How does an antibody grip a surface made mostly of loops, where exposed backbone and a few greasy side chains lie among acids and bases? That is the problem posed by this site on LigA, the NAD(+)-dependent DNA ligase from Bacteroidota.

Target sequence: MNKEELNRALVALIEKKQALHELSYDDARYDDVEEELHDLEDDFNDEYGPFLEEALEKVHNDLNSDTDVLLPTAYLPSSTGGKPSPKEGVWVDSEKYPGKEARITLVPNPTRIVLTVGKSVQQDLWTA

Starting antibody Fv: VH: EVQLVESGGGLIQPGGSLRLSCAASGFHFLVLYMSWVRQAPGKGLEWVSVIALNGMTRYADSVKGRFTISRDNSKNTLYLQMSSLRAEDTAVYYCARQTEPLKEYWGQGTMVTVSS VL: DIQMTQSPFTLSASVGDRVTITCRASQSVDDALNWYQQKPGKAPKLLIYAADILESGVPSRFSGSESGTDFTLTISSLQPEDFATYYCQQSFFFPFTFGQGTKVEIK

Backbone model:
Amino acid sequence: MNKEELNRALVALIEKKQALHELSYDDARYDDVEEELHDLEDDFNDEYGPFLEEALEKVHNDLNSDTDVLLPTAYLPSSTGGKPSPKEGVWVDSEKYPGKEARITLVPNPTRIVLTVGKSVQQDLWTA
Amino acid sequence: EVQLVESGGGLIQPGGSLRLSCAASGFHFLVLYMSWVRQAPGKGLEWVSVIALNGMTRYADSVKGRFTISRDNSKNTLYLQMSSLRAEDTAVYYCARQTEPLKEYWGQGTMVTVSS
Amino acid sequence: DIQMTQSPFTLSASVGDRVTITCRASQSVDDALNWYQQKPGKAPKLLIYAADILESGVPSRFSGSESGTDFTLTISSLQPEDFATYYCQQSFFFPFTFGQGTKVEIK
């Protein structure tokens, strides 16, 4: 696994997701761009899925979470930089933060899995 | 265009059961969670339940053990199985879709009336 | 469960007025506070999430702020289409909970 190639692929995918976000739903191109994003996500999951799913399984085990592990592209943020958006990421149970809305997100620079609980908790759980 | 359409409401006697459906069109396979929210006539909003794409579910205390949320992603459909219905369950039931970066969308609701 | 207490319950205002609605959480909910608008016979519409972030397509006259467990929705210059009921909702602890609502009526 080439970590630099994974990170570049992740950045490119998130940038495509951003491009879709910038289109309004009534834009004539919205459905076509969405389909292109779906195809890129399929390619990403095919190429890097086995590696990233193993990492996600480890994170779920570390959190003692009984929720399903999803395909890596389900964990994408809205942008390549900064803190993940409050509404993005995959909702997980966390033994450490019981009863709270905890989320994990796959972020680049470097490729890592980040736990967020509100604005007060942000923790790297895994780094490629 | 995203649309959410609830169905399955109606008049039912206490102790009865109903299954609500919420059909999504324009559904994105990246939708992480969907919710049911209800509103009794003339009253405020009450969160009922949520289901995440990864199978996690949560319920309001008032419906725990009586209501079951489920989803069929291949049909873009959300369900709420309601049993042991009570008069206080009388409400308009809305479904909602929540996913970044997409807008939050709500259906127009389906009315459930529990009366003898 | 986290109780969300809104005030006022009813508010009378004129077009052009500055309107302020408050919501108090029974304990800290971080910034996981949402504001919804609902018109009669319609589904709720999300206005603000994370206490102060406007949902896409929401006019800039709407704003949110927080101080501890107190949250405020402000409409800087009330428009005819803003007469509605407004709800806050915390989404930090399960079960999520709504405030009782604030009805904004024409004076």
């Amino acid at each position: 696994m080439n970590k630099e190639e994974l990170n570049r692929a992740l950045v490119a995918l998130i940038e495509k997701k951003q491009a879709l976000h910038e289109l309004s739903y009534d834009d004539a191109r919205y459905d076509d761009v969405e389909e292109e994003l779906h195809d890129l996500e399929d390619d990403f999951n095919d190429e890097y899925g086995p590696f990233l799913e193993e990492a996600l399984e480890k994170v779920h085990n570390d959190l003692n979470s009984d929720t399903d592990v999803l395909l890596p592209t389900a964990y994408l943020p809205s942008s390549t930089g900064g803190k993940p958006s409050p509404k993005e990421g995959v909702w997980v149970d966390s033994e450490k933060y019981p009863g709270k809305e905890a989320r994990i997100t796959l972020v680049p620079n470097p490729t890592r899995i980040v736990l967020t609980v509100g604005k007060s908790v942000q923790q790297d759980l895994w780094t490629a | 265009e995203v649309q959410l359409v609830e169905s399955g409401g109606g008049l039912i006697q206490p102790g009865g059961s109903l299954r609500l459906s919420c059909a999504a069109s324009g559904f994105h396979f990246l939708v992480l969670y969907m919710s049911w929210v209800r509103q009794a006539p003339g009253k405020g909003l009450e969160w009922v339940s949520v289901i995440a794409l990864n199978g996690m579910t949560r319920y309001a205390d008032s419906v725990k053990g009586r209501f079951t949320i489920s989803r069929d992603n291949s049909k873009n459909t959300l369900y709420l199985q309601m049993s042991s219905l009570r008069a206080e369950d009388t409400a308009v039931y809305y479904c909602a879709r929540q996913t970044e970066p997409l807008k939050e969308y709500w259906g127009q609701g389906t009315m459930v009336t529990v009366s003898s | 469960d986290i109780q969300m207490t809104q005030s006022p319950f009813t508010l009378s205002a004129s077009v052009g007025d500055r309107v302020t609605i408050t919501c108090r959480a029974s304990q800290s909910v971080d910034d996981a506070l949402n504001w919804y608008q609902q018109k009669p016979g319609k589904a709720p519409k999300l206005l603000i999430y994370a206490a102060d972030i406007l949902e896409s397509g929401v006019p800039s006259r709407f704003s949110g702020s927080e101080s501890g467990t107190d949250f405020t929705l402000t409409i800087s210059s009330l428009q005819p289409e803003d007469f509605a009921t407004y709800y806050c909702q915390q989404s930090f602890f399960f079960p999520f909970t709504f405030g009782q609502g604030t009805k904004v009526e024409i004076k």

Every structure and outcome here comes from computer prediction rather than measurement. H: and L: mark the antibody's heavy and light chains, and residues without a prefix belong to the target. Numbering runs sequentially along each chain. Each candidate is compared with the parent, the best design so far.

## Candidate 1

Problem: H:L30, in CDR-H1, has no steady target contact. Does H:L30→W help or hurt?

Solution: Neither, the model predicts, and the parent stays. Tryptophan only grazes H38 and E41, probably too lightly to matter.

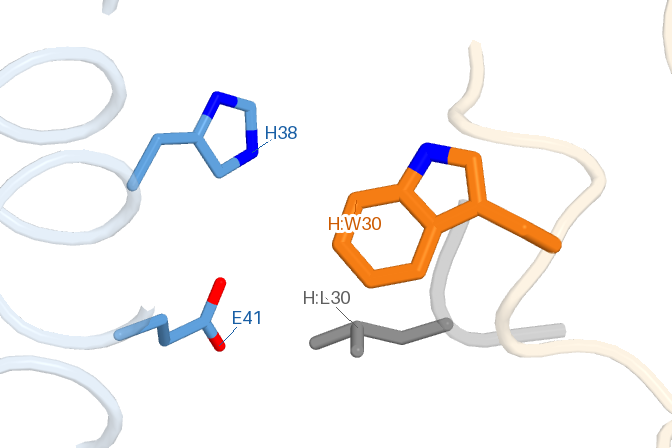
H:L30→W near H38 and E41, with the old side chain gray, the new one orange and target residues blue. Throughout, dashed lines are the polar contacts of just the one model drawn; some don't hold up in repeat predictions, and the text doesn't count them.

## Candidate 2

Problem: H:M56, in CDR-H2, rests against T67 and W91. Does H:M56→F raise, lower or preserve binding?

Solution: It raises predicted binding greatly, and this candidate becomes the parent. Phenylalanine keeps both contacts and adds V92. A rigid, flat ring probably fills this largely nonpolar patch better than flexible methionine.

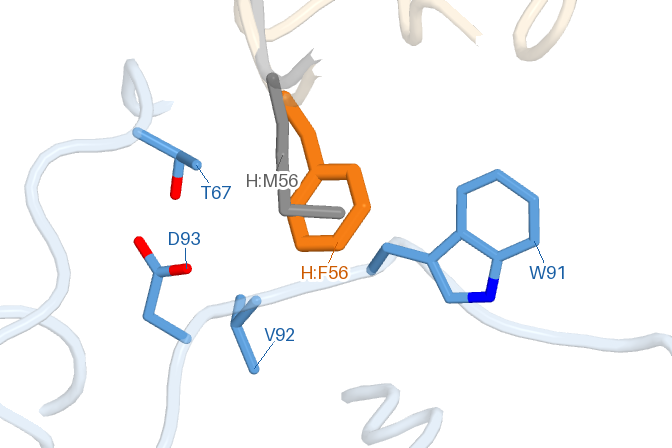
H:M56→F with T67, W91, V92 and D93.

## Candidate 3

Problem: L:D30, in CDR-L1, lies against G118 and K119 and hydrogen-bonds to S120 and the K119 backbone. Is L:D30→S deleterious?

Solution: Yes, severely so in the prediction, and the parent stays. Serine keeps only the backbone bond. It probably lacks the reach and charge to hold this turn.

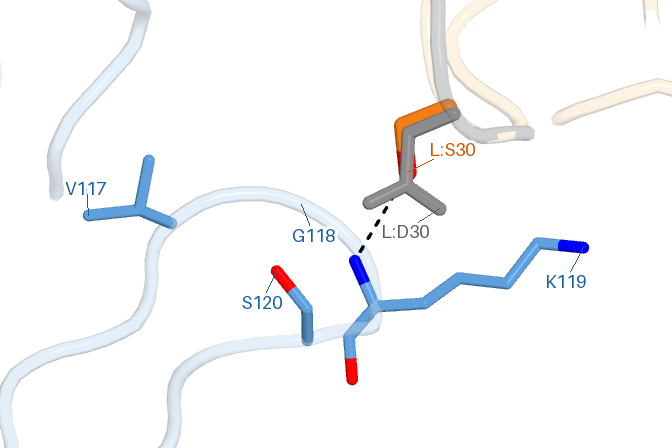
L:D30→S with V117, G118, K119 and S120.

## Candidate 4

Problem: L:F93, in CDR-L3, leans on K100. What is the expected outcome of L:F93→Q?

Solution: Probably much diminished binding, so we keep the parent. Glutamine hydrogen-bonds to K100, but its neighbors L:F92 and L:F94 lose contacts. An exposed hydrogen bond, competing with water, seems a poor trade for a ring against lysine's hydrocarbon stem.

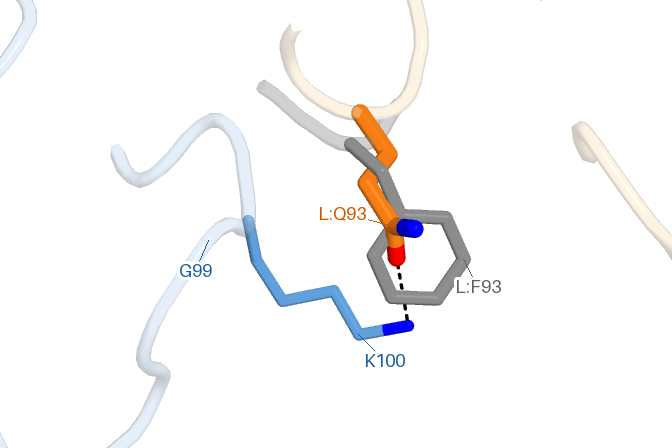
L:F93→Q with G99 and K100.

## Candidate 5

Problem: H:R58, in CDR-H2, forms a salt bridge with D93. Suppose we introduce H:R58→T. What happens to binding?

Solution: It would likely weaken sharply, and the parent stays. Short, neutral threonine makes no steady contact, and H:F56 loses V92. The bridge may also steady the packing next door.

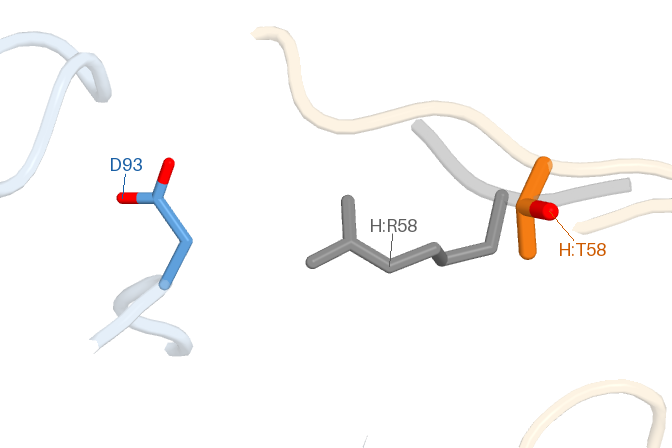
H:R58→T with D93.

## Candidate 6

Problem: H:F56 sits against T67, W91 and V92. Is the effect of H:F56→K on affinity positive, negative or null?

Solution: Strongly negative, as modelled, so phenylalanine remains. No reliable pose emerges, leaving no contacts to read. Plausibly, a patch that accepts methionine and prefers phenylalanine resists burying a charge.

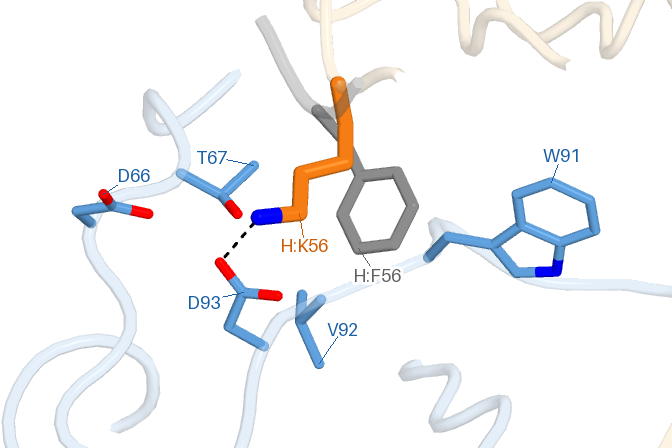
H:F56→K with D66, T67, W91, V92 and D93.

## Candidate 7

Problem: H:K103, in CDR-H3, has no lasting contact with the target. Does H:K103→F help or hurt?

Solution: It is predicted to hurt badly, and the parent stays. Phenylalanine finds no partner either, while L:I53 loses P86. The contacts do not explain so large a drop; a change in loop shape is one possibility.

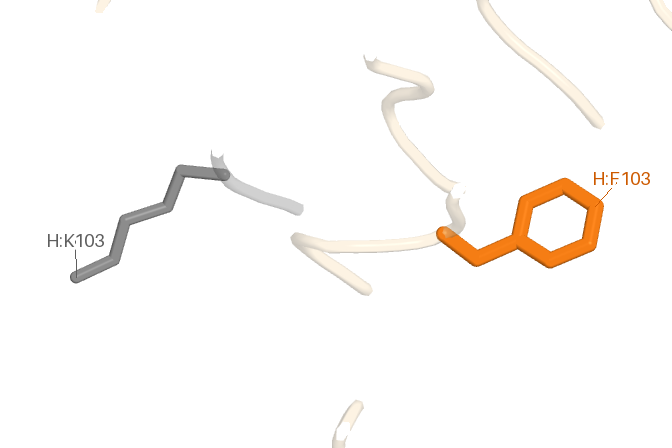
H:K103→F, with no target residue near enough to draw.

## Candidate 8

Problem: L:F94, in CDR-L3, touches W91, K100 and E101 and bonds backbone to backbone with G99. Does L:F94→R raise, lower or preserve binding?

Solution: It lowers predicted binding greatly, so the parent stands. Arginine keeps the G99 bond, forms a salt bridge with D93 and bonds to the K100 backbone. Apparently these cannot repay the loss of the ring's packing.

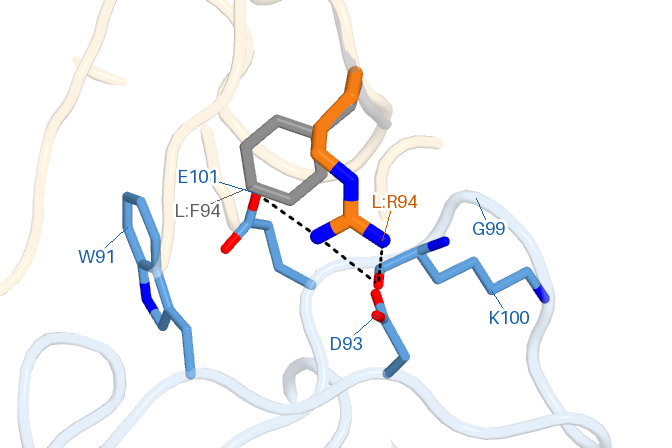
L:F94→R with W91, D93, G99, K100 and E101.

## Candidate 9

Problem: L:A32, in CDR-L1, makes no steady target contact. Is L:A32→E deleterious?

Solution: No, it is predicted to be advantageous, and this candidate becomes the parent. The glutamate lies near E101, a like charge that ought to repel it, so the contacts in this pose do not explain the gain.

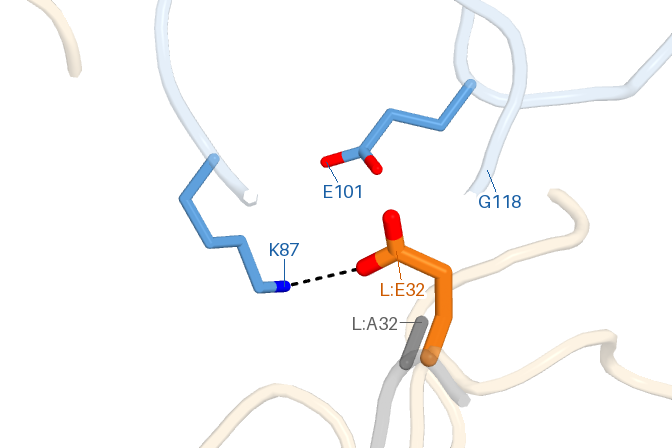
L:A32→E with K87, E101 and G118.

## Candidate 10

Problem: L:F92, in CDR-L3, covers K100, V117 and G118, and its backbone bonds to that of E101. What should we expect from L:F92→G?

Solution: Probably far weaker binding, and the parent stays. The backbone bond survives, but the packing vanishes, and L:D30 and L:F94 each lose a contact. Glycine likely leaves a gap and loosens the loop.

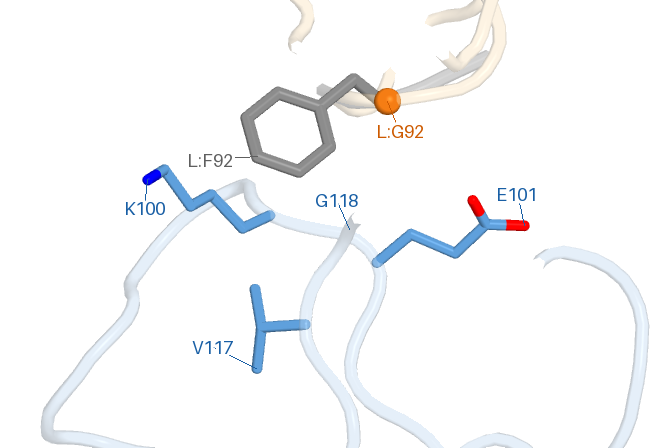
L:F92→G with K100, E101, V117 and G118.

## Candidate 11

Problem: Return to L:F94, nestled against W91, K100 and E101. What would happen to binding with L:F94→L?

Solution: It would probably weaken a great deal, so phenylalanine stays. Leucine retains W91 and the G99 backbone bond but loses K100 and E101. Together with the arginine result, this suggests that the position needs a broad ring as well as hydrophobicity.

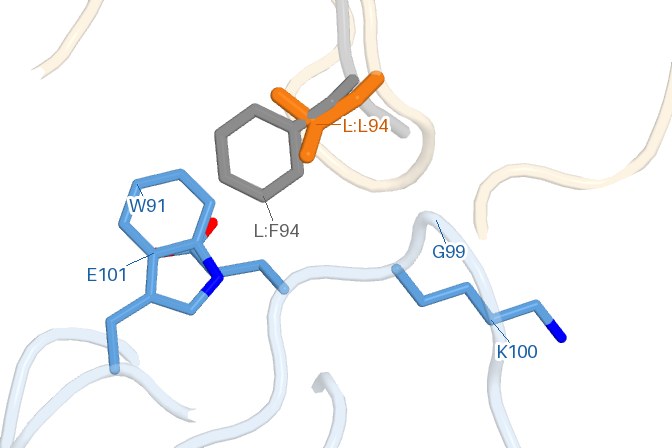
L:F94→L with W91, G99, K100 and E101.

## Candidate 12

Problem: L:N34, in CDR-L1, just brushes K87. Is the effect of L:N34→W positive, negative or null?

Solution: Essentially null in the prediction, and the parent stays. Tryptophan settles against K87 while framework residue L:Y49 loses it, so one contact may simply replace another.

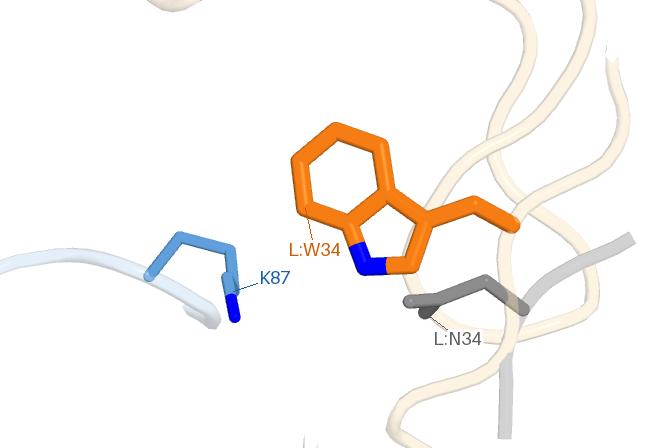
L:N34→W with K87.

## Candidate 13

Problem: L:F96, in CDR-L3, rests on W91. Does L:F96→Y help or hurt?

Solution: The model says it hurts considerably, and we keep the parent. Tyrosine holds W91 and adds a hydrogen bond to E101, so the contacts alone do not explain the loss. Perhaps stripping water from the hydroxyl and the acid costs more than their bond returns.

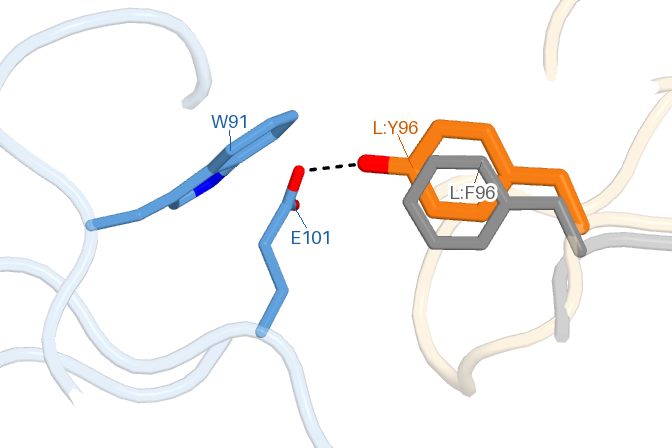
L:F96→Y with W91 and E101.

## Candidate 14

Problem: H:R58 still pairs with D93. Does H:R58→K raise, lower or preserve binding?

Solution: It roughly preserves predicted binding, and the parent stays. Lysine makes the same salt bridge. Set beside threonine, this suggests that a positive charge on a long side chain is what counts.

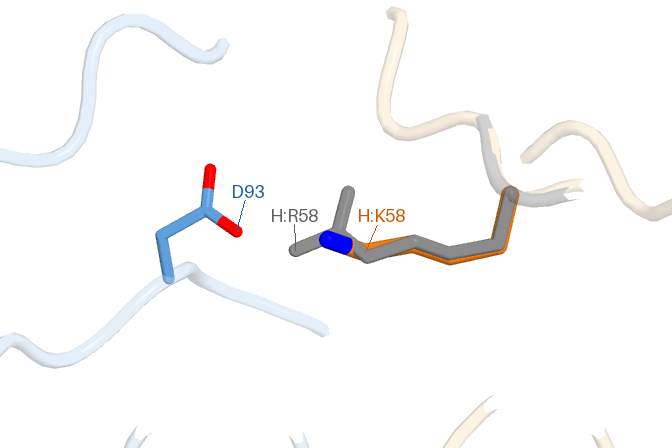
H:R58→K with D93.

## Candidate 15

Problem: H:N54, in CDR-H2, touches T67, D68, L70 and V90 and hydrogen-bonds to the backbones of D68 and W91. Is H:N54→T deleterious?

Solution: Yes, by prediction, so asparagine remains. Threonine loses V90 and the W91 bond while keeping the rest. The longer amide probably spans two target loops in a way threonine cannot.

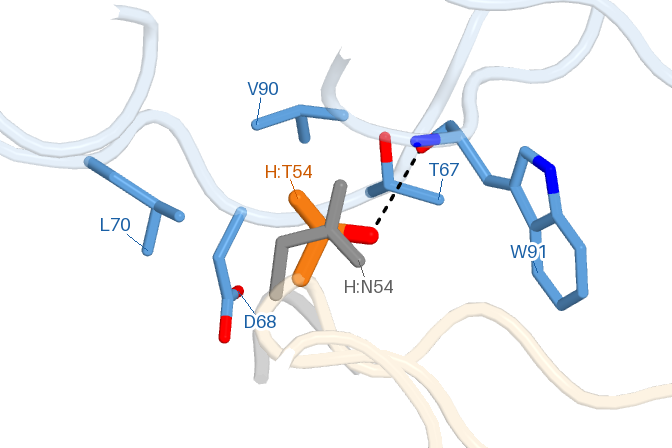
H:N54→T with T67, D68, L70, V90 and W91.

## Candidate 16

Problem: H:Y33, in CDR-H1, lies against W91 and R103 and hydrogen-bonds to R103 and the backbones of G89 and W91. What is the expected outcome of H:Y33→R?

Solution: Probably improved binding, and this candidate becomes the parent. Arginine gives up R103 and the W91 bond, still rests on W91, and bonds to the backbones of K87 and G89. Its several hydrogen-bond donors likely suit the loop's exposed carbonyls.

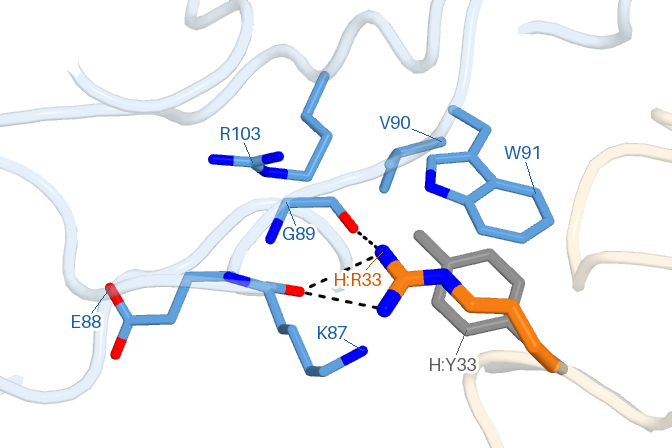
H:Y33→R with K87, E88, G89, V90, W91 and R103.

## Candidate 17

Problem: H:P101, in CDR-H3, sits against H21. Suppose we introduce H:P101→W. What happens to binding?

Solution: Probably little change at all, and proline stays. Tryptophan spreads over K17, Q18 and H21, but extra contact with this polar helix face seems to be worth little.

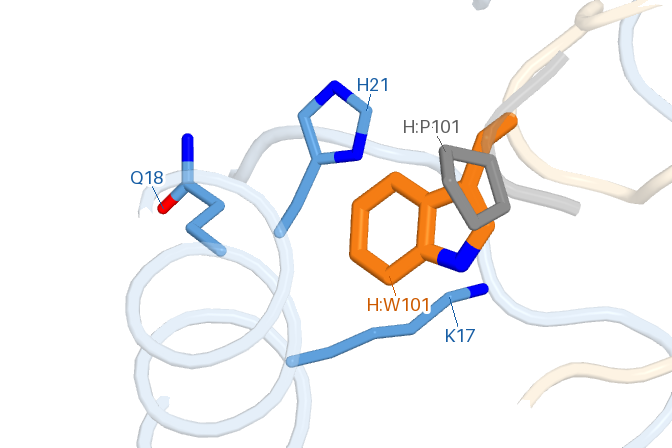
H:P101→W with K17, Q18 and H21.

## What the target wants

The best design is candidate 16, carrying H:M56→F, L:A32→E and H:Y33→R. It is predicted to bind far better than the start, with a confidently modelled interface.

Final sequence: VH: EVQLVESGGGLIQPGGSLRLSCAASGFHFLVLRMSWVRQAPGKGLEWVSVIALNGFTRYADSVKGRFTISRDNSKNTLYLQMSSLRAEDTAVYYCARQTEPLKEYWGQGTMVTVSS VL: DIQMTQSPFTLSASVGDRVTITCRASQSVDDELNWYQQKPGKAPKLLIYAADILESGVPSRFSGSESGTDFTLTISSLQPEDFATYYCQQSFFFPFTFGQGTKVEIK

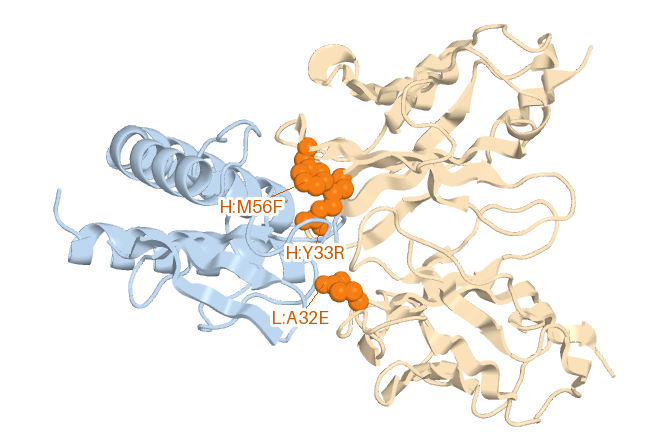
The whole final complex, with the target pale blue, the binder pale orange and the changed side chains as orange spheres.

The predictions favor an aromatic core. Phenylalanines at H:56, L:94 and L:96 gather around W91, while those at L:92 and L:93 cover K100, with L:92 also reaching V117 and G118.

Around that core, they favor well-placed polar groups: arginine at H:33 and asparagine at H:54 for exposed loop backbone, arginine or lysine at H:58 for D93, and aspartate at L:30 for K119 and S120. Glutamate at L:32 forms a salt bridge with R103 in the final model, which may offset its closeness to E101.

They disfavor shrinking the core rings or making them polar, even for a new hydrogen bond or salt bridge, and replacing H:K103 with phenylalanine. Tryptophan at H:30, H:101 or L:34 adds bulk without a predicted gain.